# Mutating a nanobody against an Acinetobacter exonuclease domain-containing protein

The starting design is a nanobody that rests all three CDR loops against helices and strands of its target, an exonuclease domain-containing protein from Acinetobacter. Every structure and binding outcome here is computed, not measured.

Target: MDMQIGLIFDTETNKLHGEIIEAAVLEVFILDGELRLLNAGHVFGRYKPSESICLGAMATHHIIDEDLENCPPASSFRFPSDLDTTYLIGHNIDYDIDAVKKTDYILPEKFHAICTLAMARRLWPTLETHTLSALAYHISHDRDATREHLKDAHSAITDCYTTFDLLKVIVEQQNIQTMDELAKFAESCRYPTHIFFGDFKGCAISDMETDDLVYLFAKTKDKFLKSSLENELEHRQQEHMFNSDQESLPF

Starting nanobody: EVQLVESGGGVVQPGRSLRLSCAASGFTRNWLGWSWVRQAPGKGLEWIGDILPLGSTSYNPSLKSLVTISRDDSTNTLYLQMNSLRAEDTAIYYCAKVVTEGGQLIELWGKGTLVTVSS

Structure prediction before any mutation:
Amino acid sequence: MDMQIGLIFDTETNKLHGEIIEAAVLEVFILDGELRLLNAGHVFGRYKPSESICLGAMATHHIIDEDLENCPPASSFRFPSDLDTTYLIGHNIDYDIDAVKKTDYILPEKFHAICTLAMARRLWPTLETHTLSALAYHISHDRDATREHLKDAHSAITDCYTTFDLLKVIVEQQNIQTMDELAKFAESCRYPTHIFFGDFKGCAISDMETDDLVYLFAKTKDKFLKSSLENELEHRQQEHMFNSDQESLPF
Amino acid sequence: EVQLVESGGGVVQPGRSLRLSCAASGFTRNWLGWSWVRQAPGKGLEWIGDILPLGSTSYNPSLKSLVTISRDDSTNTLYLQMNSLRAEDTAIYYCAKVVTEGGQLIELWGKGTLVTVSS
């Protein structure tokens, strides 16, 4: 039986939407509905960006330019050939994929981007926030141990392990048996049911006034949100036509 | 200096239970996983299971019904409970801990404790 291996992948960058300065992976698989580690993980080490680390990034991960002085250039990042990139998993994984696209490495064309942020938003839409650290407390069996672990948050390998625990809960709760099933569930979660930013933060799309849906549809550049809003607007239009045309029939 | 010391091994009769301990000395606040691994005579290393800081555990499927891993934070000790011991459980049992230091992964290993299952 061919075992499907997923890669939990995390990066730290020199600025928002910047270059990779630290990266790590965990190889994982699903057996009998349980997410498992294949090994302890792989730390790619650190990389020197073409531009200095901005203050906001430095405050987040505590890596300074001096740490990177003798590191290979960020453009040289690559996945080793023995790592299968078919299933790339991460909390807001598109951010990390975009960071890879700024390197000389070319990802194989067919892969699945499995976003734990999107899945967590689908599963726990009313949480105050869906940051990785907040979700760690949400799922925790031992808050004291979680607090100690999160002192190293924003280290690439530490965040991979936190993402593993989050994904383990998701796999169990959704009774997911394979990476292909996980990828399918994750893709469906990219289409939001709630608003997670701006003036409508926390609102279920199904509960919003039609005028507000039209406003957001016109404003948003996010294709998944745009699709969710369009689907709800179409549903309401069909319901209007049904009530005015079909409910009046004598049958 | 961080050290892992296993204890609780020895000779035990088949069908009995045994609890192994792994005491960590030194400071280990930046740990990512803590595991039991064994090596039977003439065999390779066999992973038994691990526990991660958020409290999740995973086990080798062939051993899952026979073993339990737990830890005691106050004594910085990892435990392996083994039930219904068989002759094939004769092995050197190691604990291992994955830690980070300066962004690097470090695997710490104990020296092992011998368990002999013999009638």

Numbering runs sequentially along each chain, without an antibody scheme. In the binder's CDR2, L52 lies against target L37, Y161 and F164, while L54 nestles among target helix residues including A136 and I139. Binder S56 and S58 hydrogen-bond to target D165 and K168, respectively. L32 in CDR1 meets target I157, T158 and Y161, and L105 in CDR3 covers target G41 and V43.

## Trial 1: P53H and E107L

Q: What do histidine in CDR2 and leucine in CDR3 do together?

A: They bring a large predicted loss, so the start remains the running best. Binder P53 rests on target H149 and binder E107 grazes target A40, but the variant cannot be placed reliably. Neither mutation can be blamed alone.

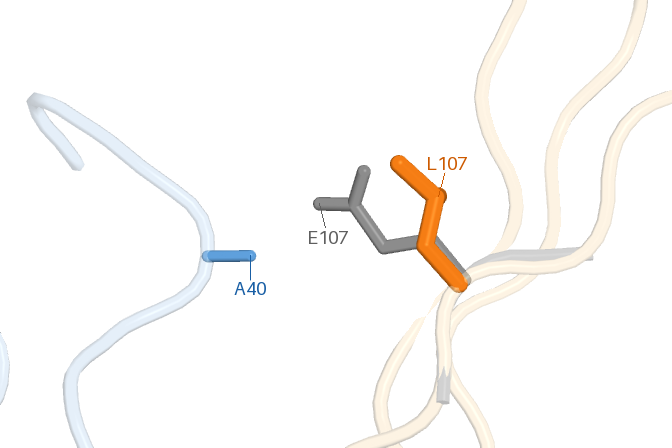
E107L laid onto the earlier pose near target A40, with the old side chain gray, the new one orange and the target blue. The close-ups each come from a single predicted structure, whose polar contacts are dashed; the discussion ignores those that don't recur across predictions.

## Trial 2: R29K and L105I

Q: How do conservative swaps in CDR1 and CDR3 fare?

A: Predicted affinity rises, and both mutations enter the running best. Binder I105 keeps leucine's contacts with target G41 and V43 and adds A40 and I157. Binder R29 only brushes target E148, and K29 has no steady partner. Elsewhere, binder E107 settles onto target A40, while binder N30, L32 and L52 shed some packing. The contacts point toward I105, though this pair cannot settle the credit.

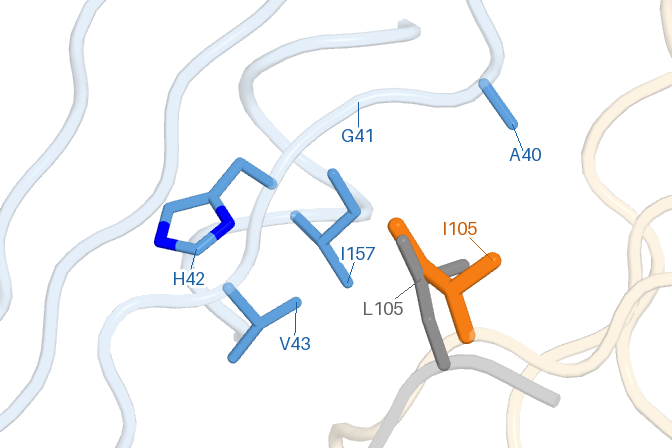
L105I beside target A40, G41, H42, V43 and I157.

## Trial 3: I105L

Q: What if leucine returns while K29 stays?

A: Predicted affinity falls sharply. Isoleucine's packing from target A40 to I157 gives way to an uncertain pose. This isolates position 105: the side chains are isomers, so shape probably matters, with isoleucine branching closer to the backbone.

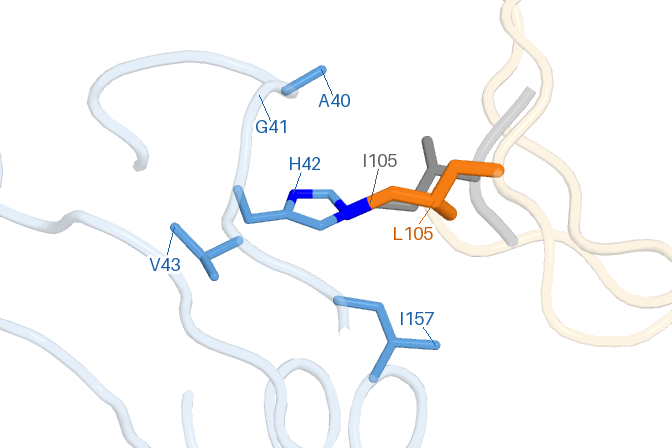
I105L beside target A40, G41, H42, V43 and I157.

## Trial 4: E107V

Q: How does valine compare with this CDR3 glutamate?

A: The variant is predicted to bind far worse. Binder E107 lies against target A40, and valine leaves no dependable pose. A hydrophobic residue might seem a natural neighbor for alanine, so that contact does not explain the loss.

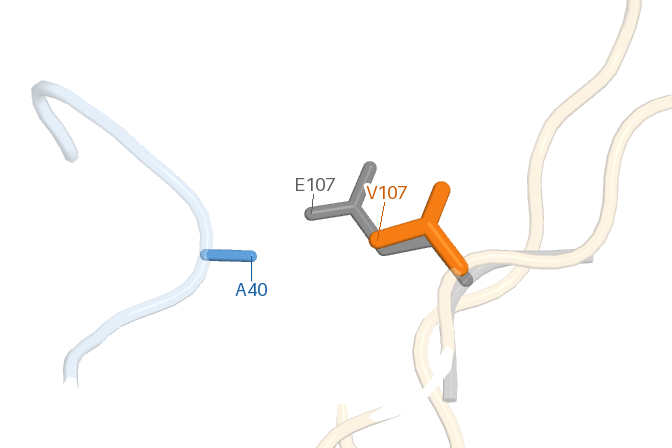
E107V near target A40.

## Trial 5: L52D

Q: What does aspartate do in place of this CDR2 leucine?

A: It is predicted to destabilize the complex greatly. In the running best, L52 touches target F164 and D165, while the variant has no clear placement. Aspartate probably sacrifices hydrophobic packing and brings a negative charge close to another.

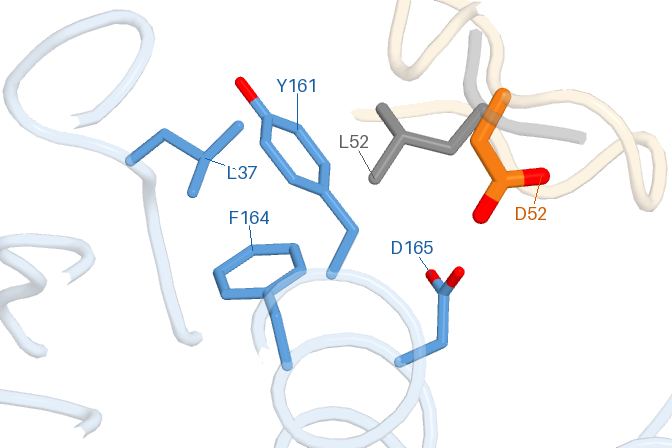
L52D laid onto the earlier pose, with target L37, Y161, F164 and D165.

## Trial 6: I105V

Q: What happens when this CDR3 side chain is one carbon smaller?

A: The predicted loss is large. Valine shares isoleucine's early branch, yet no reliable pose emerges. Spanning target A40, G41, V43 and I157 seems to take length as well as branching.

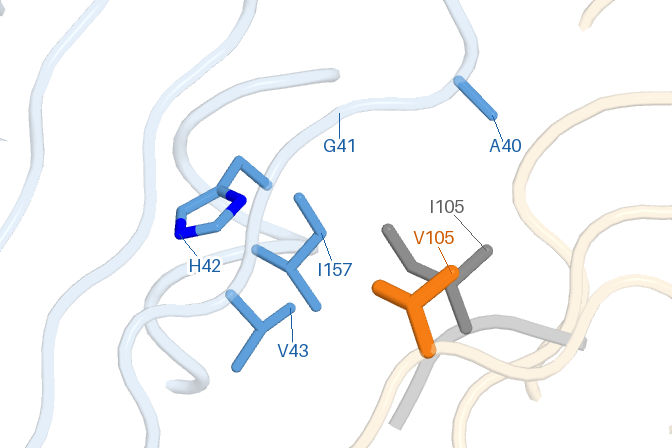
I105V among target A40, G41, H42, V43 and I157.

## Trial 7: E107K

Q: What follows from reversing this CDR3 charge?

A: Lysine is predicted to diminish binding severely. It loses glutamate's contact with target A40 and finds no lasting replacement. Since valine also fares poorly, glutamate may help hold CDR3 in shape, although the contacts do not show this.

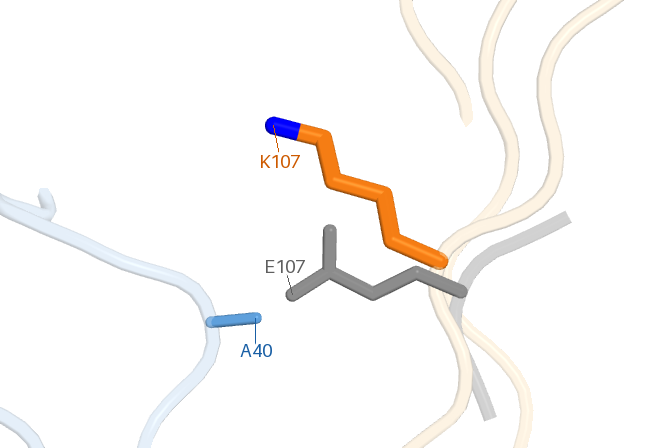
E107K near target A40.

## Trial 8: Y59N

Q: How does a small amide compare with this CDR2 tyrosine?

A: Predicted affinity falls. Binder Y59 only skims target E34 in the running best, and N59 does the same, so the contacts leave the loss unexplained.

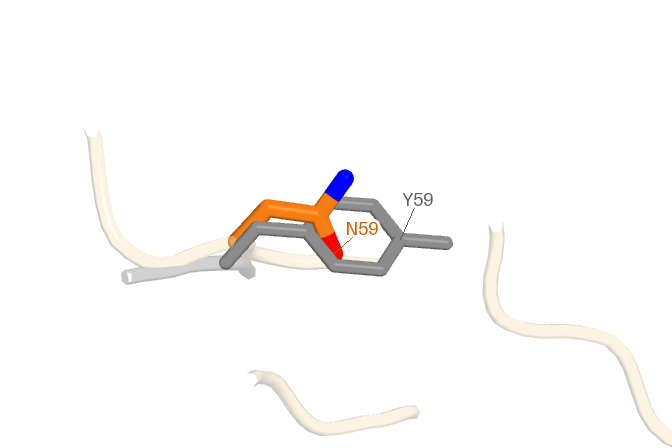
Y59N, with no target residue close enough to draw.

## Trial 9: Y59R and E107F

Q: What about arginine in CDR2 with phenylalanine in CDR3?

A: The pair is predicted to bind far worse. Binder Y59 lightly touches target E34 and binder E107 meets target A40, but the variant's pose is unresolved. This fits the other losses at 107 without separating the mutations.

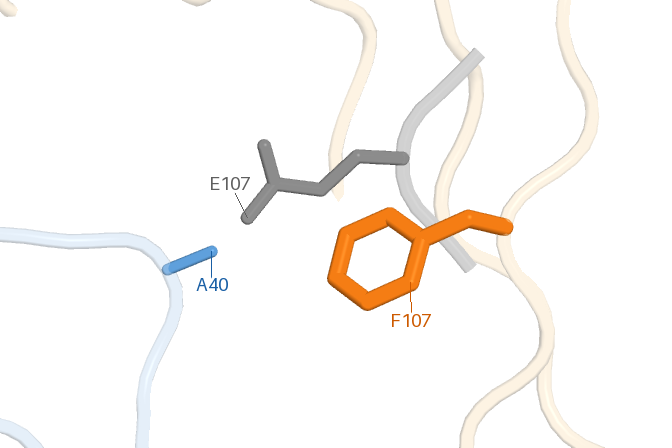
E107F near target A40.

## Trial 10: I105Y

Q: How does an aromatic ring fare at binder position 105?

A: Predicted affinity drops steeply. The variant has no trustworthy pose, and tyrosine may be too bulky for isoleucine's place against target A40, G41, V43 and I157. Smaller, larger and equal-sized replacements all lose, suggesting a close fit.

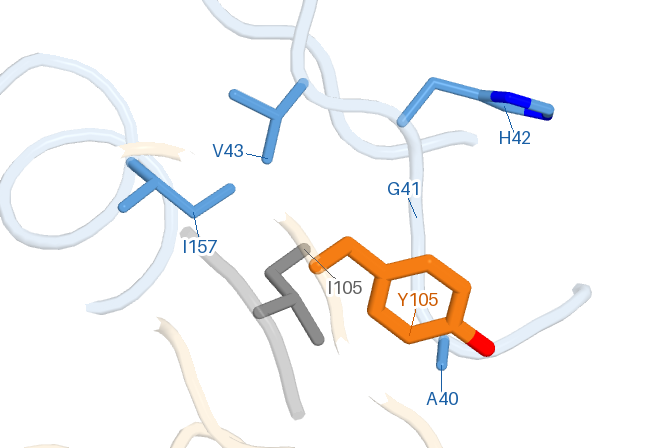
I105Y among target A40, G41, H42, V43 and I157.

## Trial 11: S58N

Q: What does a longer polar side chain do here in CDR2?

A: It produces a large predicted loss. In the running best, S58 hydrogen-bonds to target E34 and K168, whereas N58 keeps only the bond to K168. Binder N30 regains target D152, evidently without compensating. Serine's short hydroxyl probably suits the spacing of these charged partners.

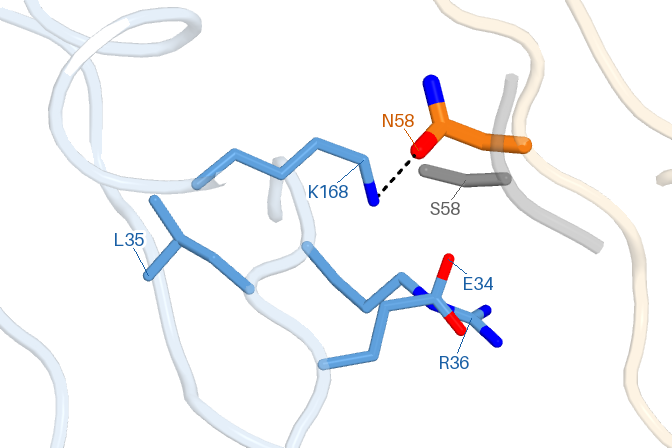
S58N with target E34, L35, R36 and K168.

## Trial 12: L32N and T100V

Q: What if CDR1 becomes more polar and CDR3 less so?

A: The combination is predicted to destabilize the complex strongly. Binder L32 leans on target Y161, and binder T100 grazes target D152, I157 and T158. The variant cannot be positioned with confidence. Losing leucine against the aromatic ring is a plausible cause, but neither mutation is tested alone.

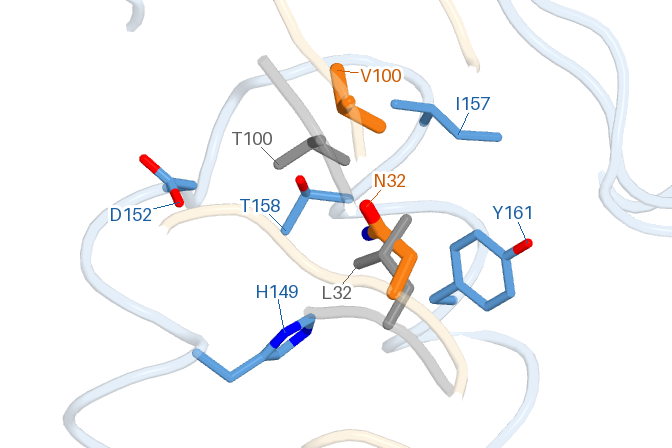
L32N and T100V with target H149, D152, I157, T158 and Y161.

## Trial 13: G33R

Q: What happens when a CDR1 glycine becomes arginine?

A: The mutation is predicted to boost binding and joins the running best. Binder G33 has no steady target contact, whereas R33 reaches target L37. Leucine offers no charge to pair with, so the gain probably comes from packing by arginine's long side chain.

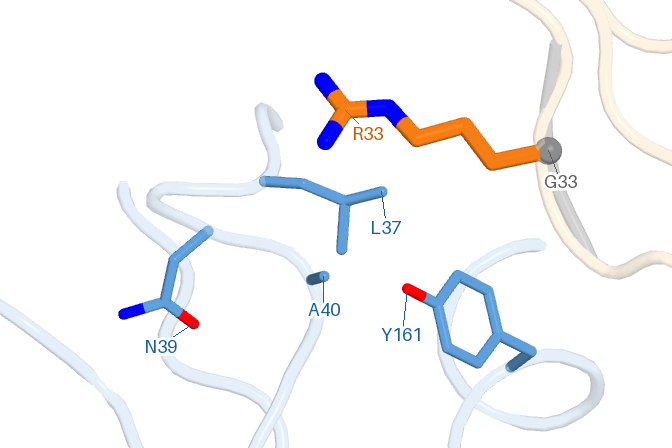
G33R with target L37, N39, A40 and Y161.

## Trial 14: L52F

Q: How does phenylalanine compare with leucine at binder position 52?

A: It gives a predicted gain and is carried forward. Where L52 touches target F164 and D165, F52 meets target L37, Y161 and F164, a hydrophobic, largely aromatic patch that a ring plausibly fills better. Binder L32 also regains target T158, and binder T57 adds a backbone hydrogen bond to target K168.

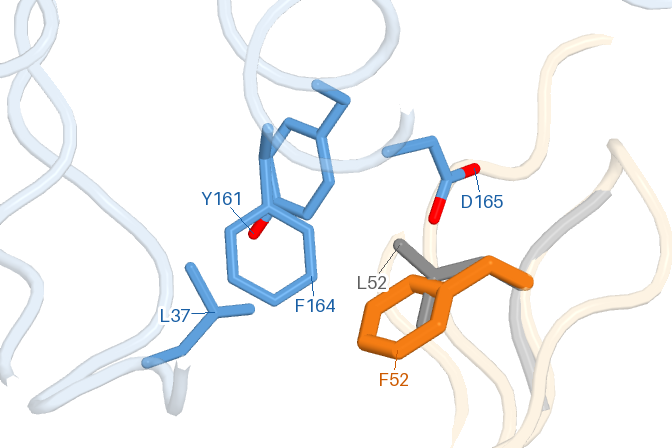
L52F with target L37, Y161, F164 and D165.

## Trial 15: P53D

Q: What does aspartate do in place of the neighboring proline?

A: The variant is predicted to bind worse. Binder D53 keeps proline's packing against target H149 and even adds a hydrogen bond to it. However, binder L54 loses target A136 and I139, and binder L32 loses target T158. Proline's rigidity may position the loop, which could be worth more than the new bond.

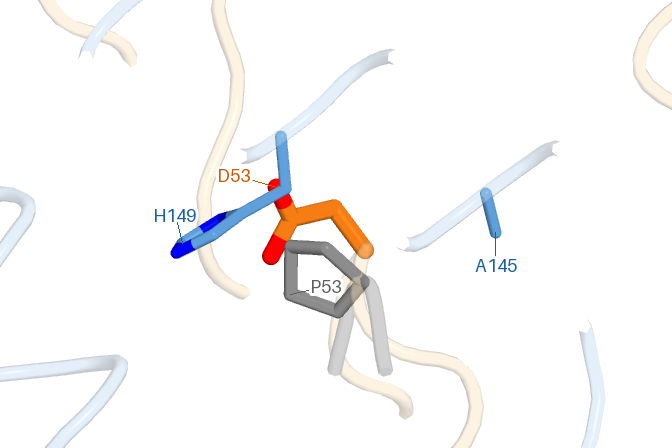
P53D with target A145 and H149.

## Trial 16: F52Y

Q: What does adding a hydroxyl to this CDR2 ring do?

A: Predicted affinity is essentially unchanged, and the running best keeps F52. Both rings contact target L37, Y161 and F164, although binder E107 slips off target A40 in the variant. The ring appears to do the work.

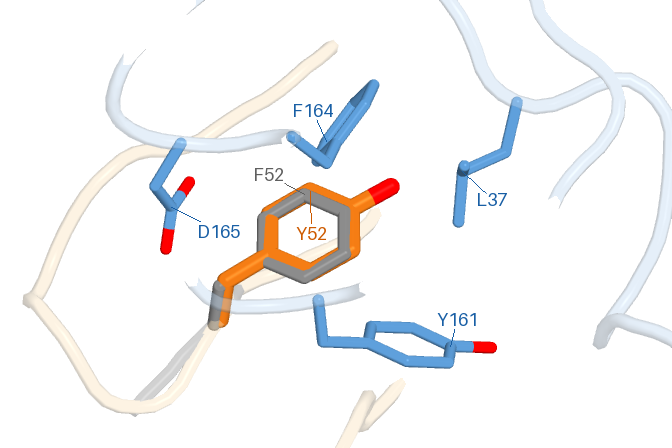
F52Y with target L37, Y161, F164 and D165.

## Trial 17: R33H and L54D

Q: How do histidine in CDR1 and aspartate in CDR2 fare together?

A: Predicted affinity falls a long way, with no convincing pose. In the running best, R33 touches target L37, while L54 lies among target A136, I139, T146, H149 and D165 and shares a backbone hydrogen bond with target H141. Aspartate probably suits that partly hydrophobic site poorly, especially near D165, but histidine's shorter reach may also contribute.

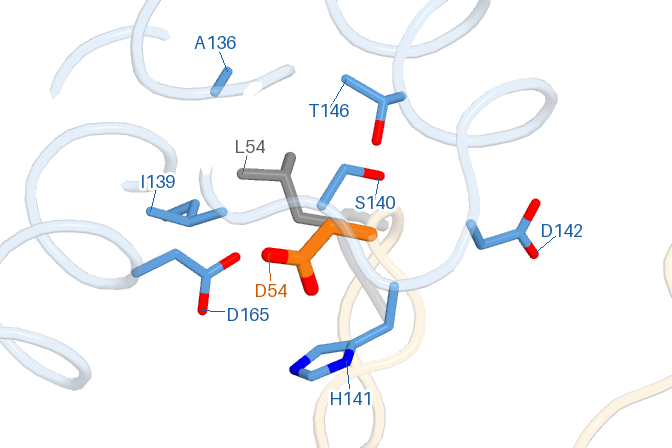
L54D laid onto the earlier pose, with target residues including A136, I139, H141, T146 and D165.

## The resulting design

The overall best comes from trial 14 and carries R29K, G33R, L52F and L105I. It is predicted to bind far better than the start, with a confidently modelled interface.

Final nanobody: EVQLVESGGGVVQPGRSLRLSCAASGFTKNWLRWSWVRQAPGKGLEWIGDIFPLGSTSYNPSLKSLVTISRDDSTNTLYLQMNSLRAEDTAIYYCAKVVTEGGQIIELWGKGTLVTVSS

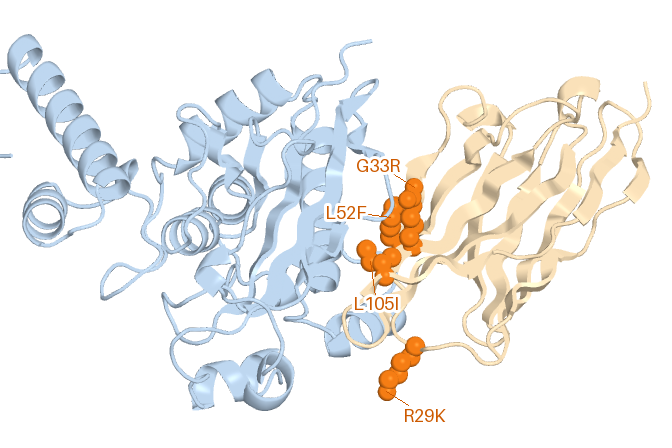
The final complex, with the target pale blue, the binder pale orange and side chains that differ from the start as orange spheres.

## What this target wants

The predictions favor closely fitted packing: isoleucine at binder position 105 against target A40, G41, V43 and I157, phenylalanine or tyrosine at 52 against target L37, Y161 and F164, and arginine at 33 reaching target L37.

They also favor keeping binder P53, Y59 and E107, along with the small hydroxyl of S58 bonded to target E34 and K168. Binder L32 and L54 look important from their packing, though each is changed only alongside another mutation.

The changes to avoid are aspartate at 52 or 53 and probably 54, asparagine at 58 or 59, leucine, valine or tyrosine at 105, and hydrophobic or positive replacements at 107. On this surface, even a chemically conservative swap can carry a large predicted cost.